# Editing a minibinder against ketohydroxyglutarate aldolase

The target was ketohydroxyglutarate aldolase from Alcaligenaceae.

Target sequence: MSRIRLTVLLREDWRDRYPLVLEACRQAGLEVERELGAIGAIAGSIEEDRLAALSAVEGVSAVERERMNFTQPESPCGPGDGKQDDDKSTR

Starting binder: SPYGYSLEEVNNQLVDVLESGMYTYRALKAFIKAYKEKIKENAGQDLTEYKKNLKEAQEKLAELEAEMQ

Predicted starting complex, target first:
């Protein structure tokens, strides 16, 4: 299992209790990198197998994985949906 | 706002996020919304630099939207 970087979004009706949600997320295993209190969000990282516990924290509305704005490598195990990249497979 | 953040504090968080290059579409959209609200609350002071930063954030959001096509 690996660590993933993500942004936790708080429910709107819990944003005035930001410090409580922040601490609960830490207890669930979140390593906090940025407190984005102006938008009711927390940026950080967590072990992937703790993601469900983090999502279950009271006051959390959503958890979104962060990405750097850069191109990711293509996966060699595509889903096989009928779209193909013939150039790569014919080497 | 119920969180007690000033326009300057909202600006500092937005600039930090933009400089890091690590943001989600929803986070950037939320920042733009909060920023517009703070600008309205502060009508009557010089907002020139804040409006410039808002326009930059809106341009970044448009870039993300184009990539999500």
């Amino acid at each position: 299992m690996s660590r993933i970087r993500l942004t936790v979004l708080l429910r709107e009706d819990w944003r005035d209790r930001y410090p409580l949600v922040l601490e609960a997320c830490r207890q669930a295993g979140l390593e906090v990198e940025r407190e984005l209190g102006a938008i009711g969000a927390i940026a950080g990282s967590i072990e992937e197998d703790r993601l469900a516990a983090l999502s279950a924290v009271e006051g959390v509305s959503a958890v979104e994985r962060e990405r750097m704005n850069f191109t990711q490598p293509e996966s060699p195990c595509g889903p096989g949906d009928g779209k193909q990249d013939d150039d790569k497979s014919t080497r | 706002s119920p969180y007690g953040y000033s326009l300057e504090e909202v600006n500092n968080q937005l600039v930090d996020v933009l400089e890091s290059g690590m943001y989600t579409y929803r986070a950037l959209k939320a920042f733009i919304k909060a920023y517009k609200e703070k600008i309205k609350e502060n009508a009557g002071q010089d907002l020139t630099e804040y409006k410039k930063n808002l326009k930059e954030a809106q341009e970044k959001l448009a870039e993300l939207e184009a990539e999500m096509q």

All structures and effects on binding were predicted by computation, not measured.

## P2A

Binder Pro2, in the N-terminal loop, had no consistent contact with the target. Changing it to alanine left predicted affinity about the same, and the starting design remained the current lead. Ala2 grazed target Ala38, while binder Gln13 gained packing against that residue and binder Ser20 hydrogen-bonded to target Arg34. These additions apparently counted for little.

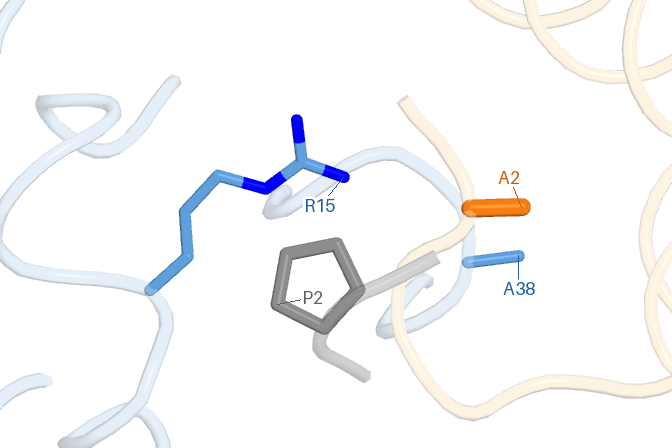
P2A with the old binder laid onto the new pose, showing the old side chain in gray, the new in orange, and target Arg15 and Ala38 in blue. Each close-up shows one of several predicted models, with close polar atoms joined by dashes; the description keeps to bonds found in a majority of the models.

## Q13Y

In helix 1, binder Gln13 lay against target Leu36 and hydrogen-bonded to the backbone of target Gly37 and Ala38. The tyrosine mutant was a far poorer predicted binder and could not be placed reliably on the target. A bulky ring probably could not reproduce the amide's fit against this loop.

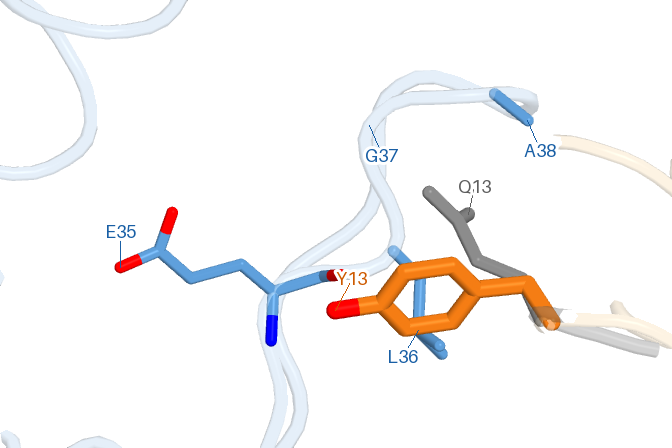
Q13Y laid onto the earlier pose, with target Glu35, Leu36, Gly37 and Ala38.

## D16T+A34D

Binder Asp16 in helix 1 brushed target Arg34, and binder Ala34 in helix 2 just reached target Ala38 and Ile39. Together, the edits were expected to reduce affinity. No dependable pose emerged. A carboxylate beside those nonpolar target residues may have been costly, but neither edit was tested alone.

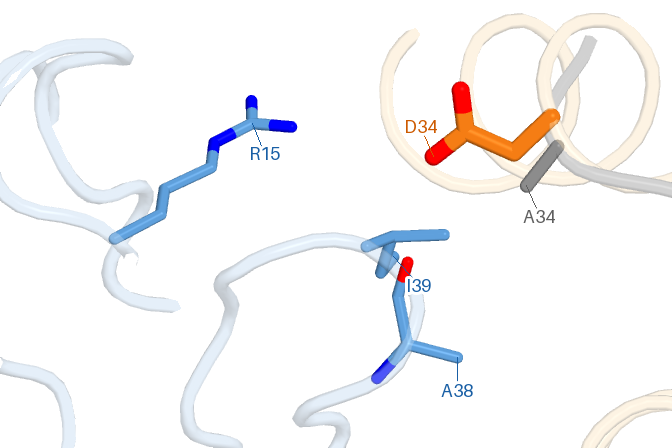
A34D laid onto the earlier pose, with target Arg15, Ala38 and Ile39.

## A30L

Binder Ala30, in helix 2, rested against target Ile39. Leucine made a far better predicted binder, which became the current lead. Leu30 kept that partner, and binder Met22 gained contacts with target Glu66 and Arg67. The longer side chain likely covered the hydrophobic isoleucine more fully than a methyl group could.

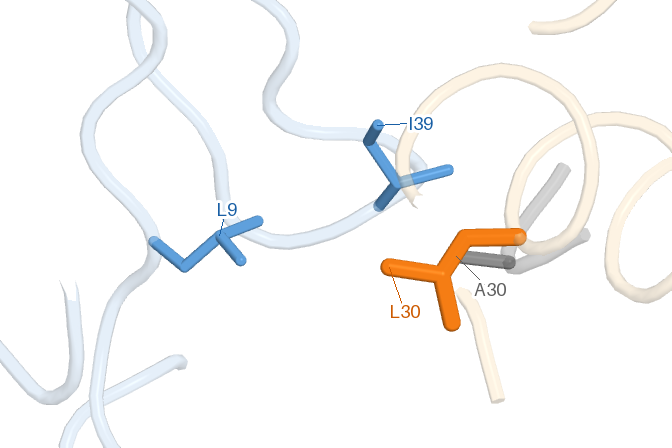
A30L beside target Leu9 and Ile39.

## G21Q+A27M

Binder Gly21, in the loop between helices 1 and 2, hydrogen-bonded through its backbone to target Asn69; binder Ala27, in helix 2, lightly touched target Ile39. This pair of edits was expected to reduce affinity sharply. Met27 reached target Thr7 and Leu36, but Gln21 held no stable contact. Binder Met22 also lost target Arg67 and Met68, and binder Tyr3 lost target Asp16. The loop may have needed glycine's backbone freedom, although crowding by Met27 could also have been responsible.

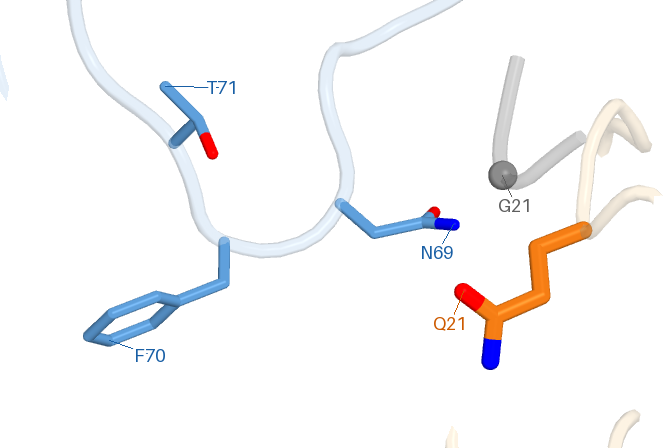
G21Q near target Asn69, Phe70 and Thr71.

## K60M

In helix 3, binder Lys60 leaned on target Phe70. With methionine there, the mutant was a much poorer predicted binder. Met60 only skimmed target Thr71, and binder Tyr3 left target Arg15. Methionine has similar length but no charge, so this position may have preferred a charged, water-compatible tip.

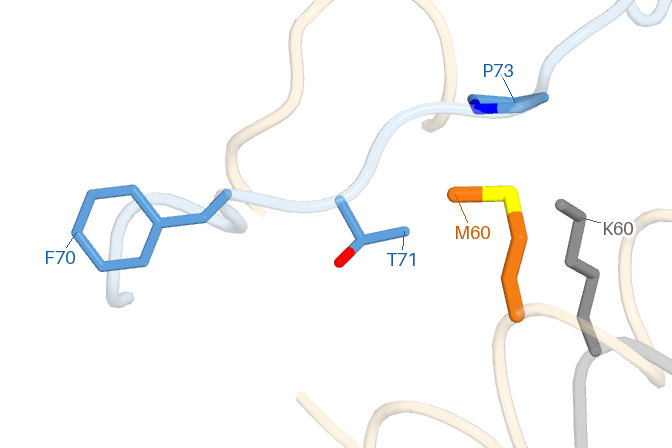
K60M with target Phe70, Thr71 and Pro73.

## K60R+L64M

Both edits fell in helix 3, where binder Lys60 contacted target Phe70 and binder Leu64 grazed target Asn69. The combination was expected to enhance affinity and became the current lead. Arg60 only brushed target Phe70, Met64 settled against target Arg67, and binder Tyr23 gained a backbone-to-backbone hydrogen bond with that arginine. Better seating of the binder loop may have helped, though the credit could not be divided between the edits. Binder Tyr3 lost target Arg15 and Asp16, suggesting those contacts were dispensable.

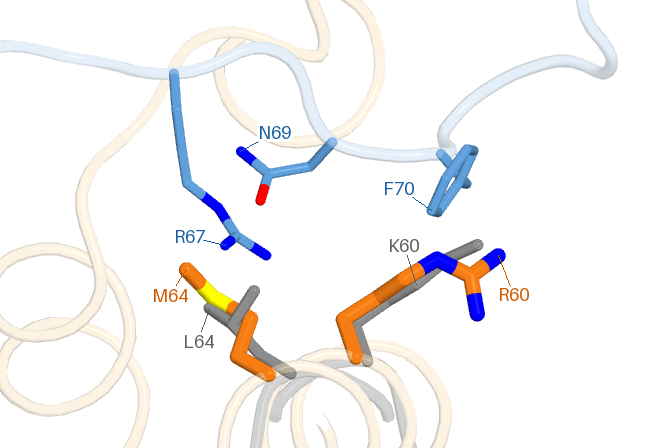
K60R+L64M with target Arg67, Asn69 and Phe70.

## T24H

Binder loop residue Thr24 hydrogen-bonded to target Glu64 and sat against both it and target Glu66. Histidine was expected to reduce affinity greatly. His24 bonded to target Thr7 and still touched Glu66, but the binder shifted, separating its Gly21 from target Asn69 and its Met22 from target Arg67. The ring was probably too large for the space threonine had occupied.

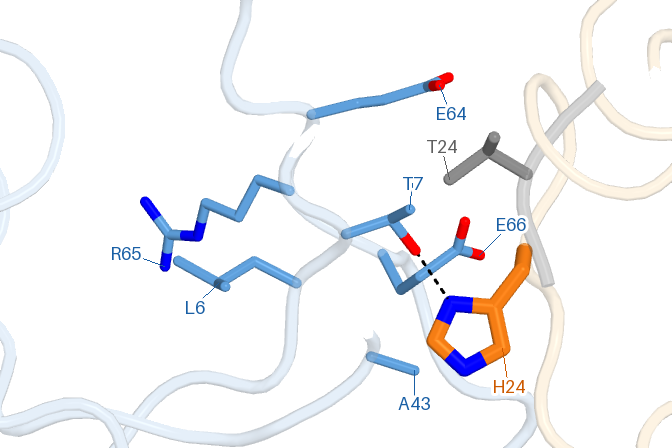
T24H among target Leu6, Thr7, Ala43, Glu64, Arg65 and Glu66.

## L18N+T24H

This mutant paired an edit at binder Leu18, a helix 1 residue without a regular target partner, with the same replacement of Thr24 beside target Glu64 and Glu66. It was a far poorer predicted binder than the current lead. Asn18 found no partner either. His24 bonded to target Thr7 and spread across Leu6, Thr7, Glu64, Arg65 and Glu66, yet the pose moved again and the same loop contacts disappeared. Extra packing apparently could not compensate for a displaced backbone.

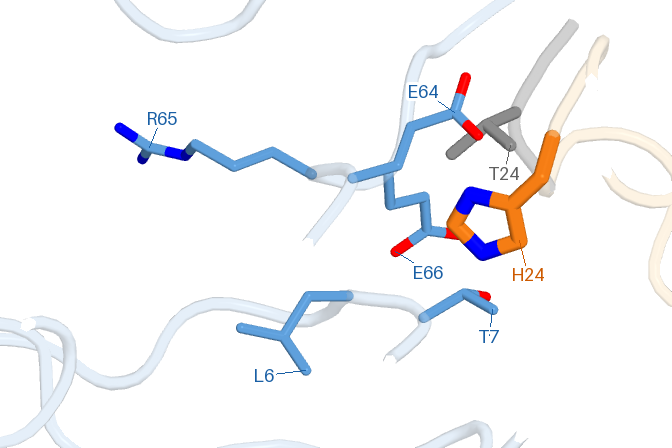
T24H in the double mutant, with target Leu6, Thr7, Glu64, Arg65 and Glu66.

## L30K

Binder Leu30, lying against target Ile39, was changed to lysine. Predicted affinity held about level, and the current lead kept leucine. In a shifted pose, Lys30 touched target Leu9 and Ile39, and binder Tyr3 regained target Arg15. Lysine's hydrocarbon stem likely stood in for leucine, suggesting that nonpolar reach mattered more here than exact shape.

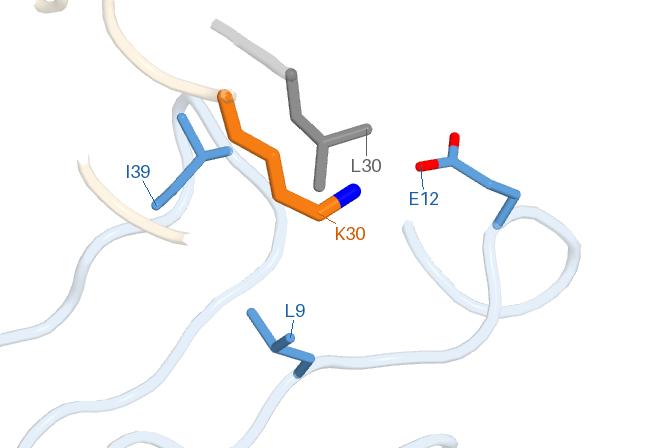
L30K with target Leu9, Glu12 and Ile39.

## Y35L

Binder Tyr35, in helix 2, made no persistent contact with the target. The leucine mutant was a better predicted binder and took over as the current lead. Leu35 also stayed off the interface, while binder Arg60 and Glu63 gained contacts with target Thr71. Altered packing between the binder's helices was a possible cause, but the contacts offered no direct explanation.

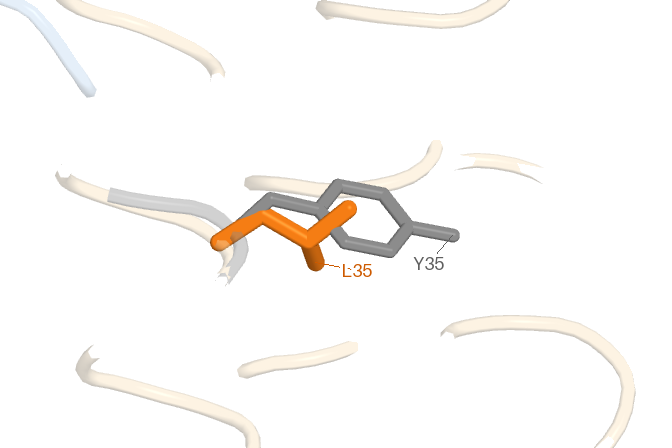
Y35L, with no target residue close enough to be drawn.

## E67A

Binder Glu67, in helix 3, formed a salt bridge with target Arg67. Alanine was expected to leave affinity essentially unchanged and was not carried forward. The bridge vanished, as did the contacts of binder Arg60 and Glu63 with target Thr71, while binder Tyr3 returned to target Arg15. The ion pair probably contributed little, as is common where water competes for the charges.

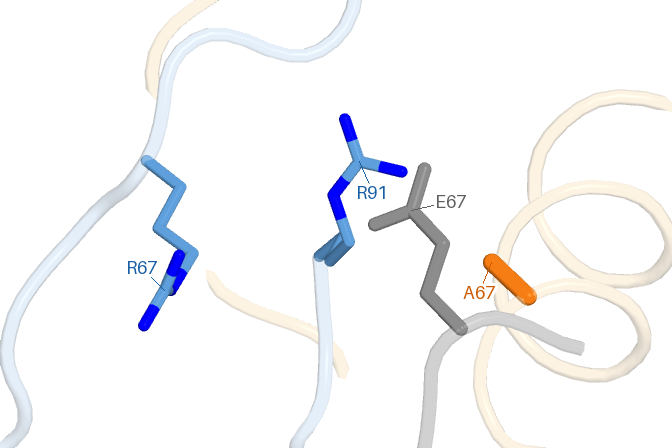
E67A with target Arg67 and Arg91.

## E67D

The same binder glutamate, paired with target Arg67, was next shortened to aspartate. The mutant was a comparable predicted binder, so Glu67 stayed. Asp67 preserved the salt bridge, and binder Glu63 lost target Thr71. Together with the alanine result, this pointed to a tolerant position.

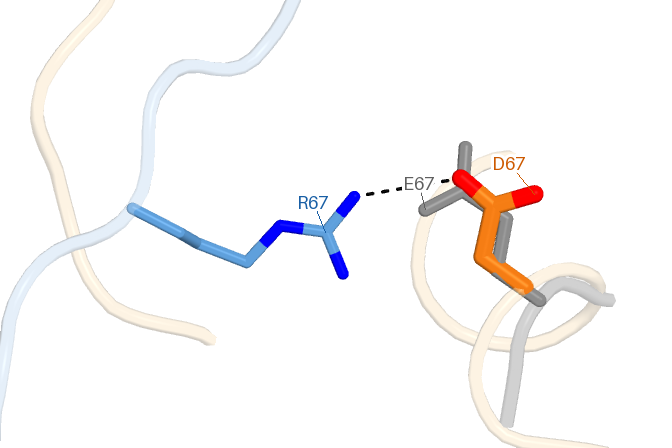
E67D beside target Arg67.

## F31Q

From helix 2, binder Phe31 covered target Leu36 and Ile39. Glutamine gave a poorer predicted binder. Gln31 retained only Ile39; binder Val10 also lost target Ala38, and binder Glu63 lost target Thr71. A polar amide was likely an inadequate substitute for a broad ring over two hydrophobic side chains.

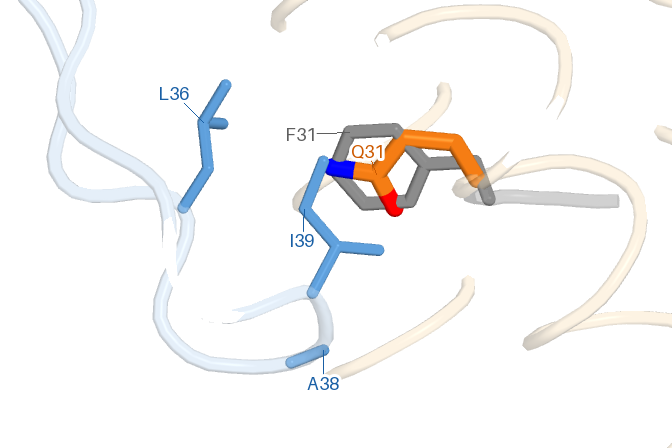
F31Q with target Leu36, Ala38 and Ile39.

## R26K

Binder Arg26, in helix 2, lay along target Leu9 and Glu64 and formed a salt bridge with the latter. The change to lysine was expected to reduce affinity. Lys26 kept these interactions, and the only loss was between binder Arg60 and target Thr71, so the contacts did not readily explain the result. Arginine's flat guanidinium group may have met the carboxylate with better geometry.

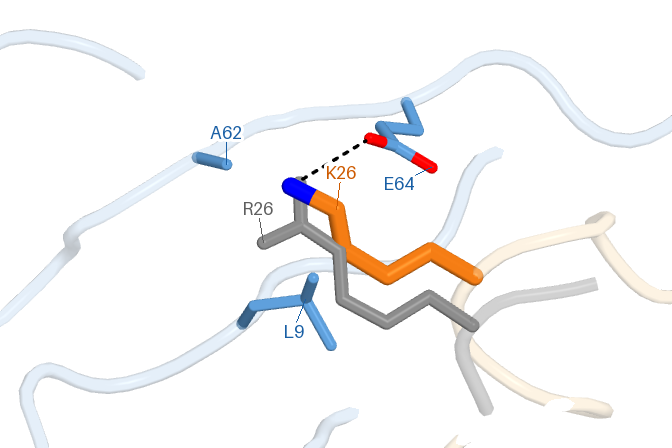
R26K with target Leu9, Ala62 and Glu64.

## Q13E

In the current lead, binder Gln13 touched target Leu36 and Ala38 and hydrogen-bonded to the backbone of Gly37 and Ala38. The glutamate mutant was a poorer predicted binder. Glu13 made the same contacts, while binder Tyr3 gained target Asp16 and binder Arg60 lost target Thr71. With shape nearly unchanged, the likely penalty was the cost of stripping water from a charged group.

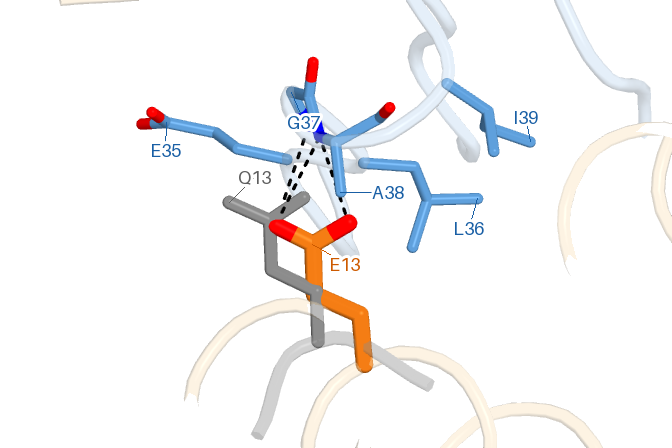
Q13E with target Glu35, Leu36, Gly37, Ala38 and Ile39.

## The final design: A30L+Y35L+K60R+L64M

The best design overall was the one reached with Y35L. It was a far better predicted binder than the starting design, and its interface was modelled with confidence.

Final binder: SPYGYSLEEVNNQLVDVLESGMYTYRALKLFIKALKEKIKENAGQDLTEYKKNLKEAQERLAEMEAEMQ

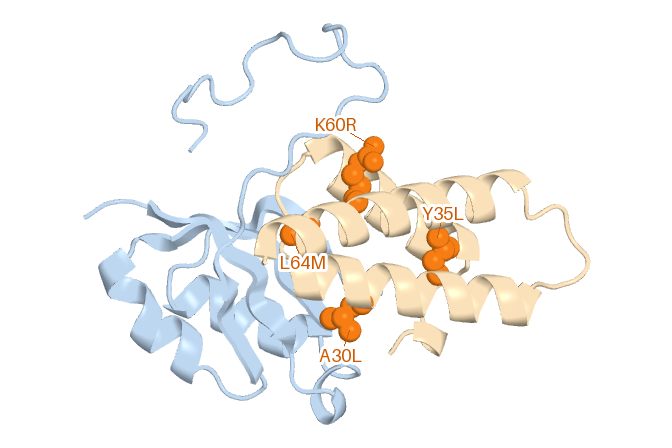
The final complex, with the target in pale blue, the binder in pale orange and the side chains changed by A30L+Y35L+K60R+L64M as orange spheres.

## What the predictions favored

Over target Leu36 and Ile39, the predictions favored nonpolar cover: phenylalanine at binder position 31 and a long aliphatic segment at 30, from leucine or lysine. Next to that patch, the backbone of target Gly37 and Ala38 was best served by a neutral amide, binder Gln13.

Along target Glu64 to Asn69, they favored a closely seated binder loop, with backbone hydrogen bonds from Gly21 and Tyr23, packing from Met22, and the small hydroxyl-bearing Thr24 joining Arg26 at target Glu64. Elsewhere on the binder, they preferred a basic residue at 60, with Arg60 and Met64 supported as a pair, and leucine at 35, away from the interface. The salt bridge from binder position 67 appeared optional.

The binder edits to avoid were tyrosine or glutamate at 13, histidine at 24, lysine at 26, glutamine at 31 and methionine at 60, along with the combinations D16T+A34D and G21Q+A27M. New side-chain contacts did not improve predicted affinity when they came at the expense of the loop's backbone hydrogen bonds.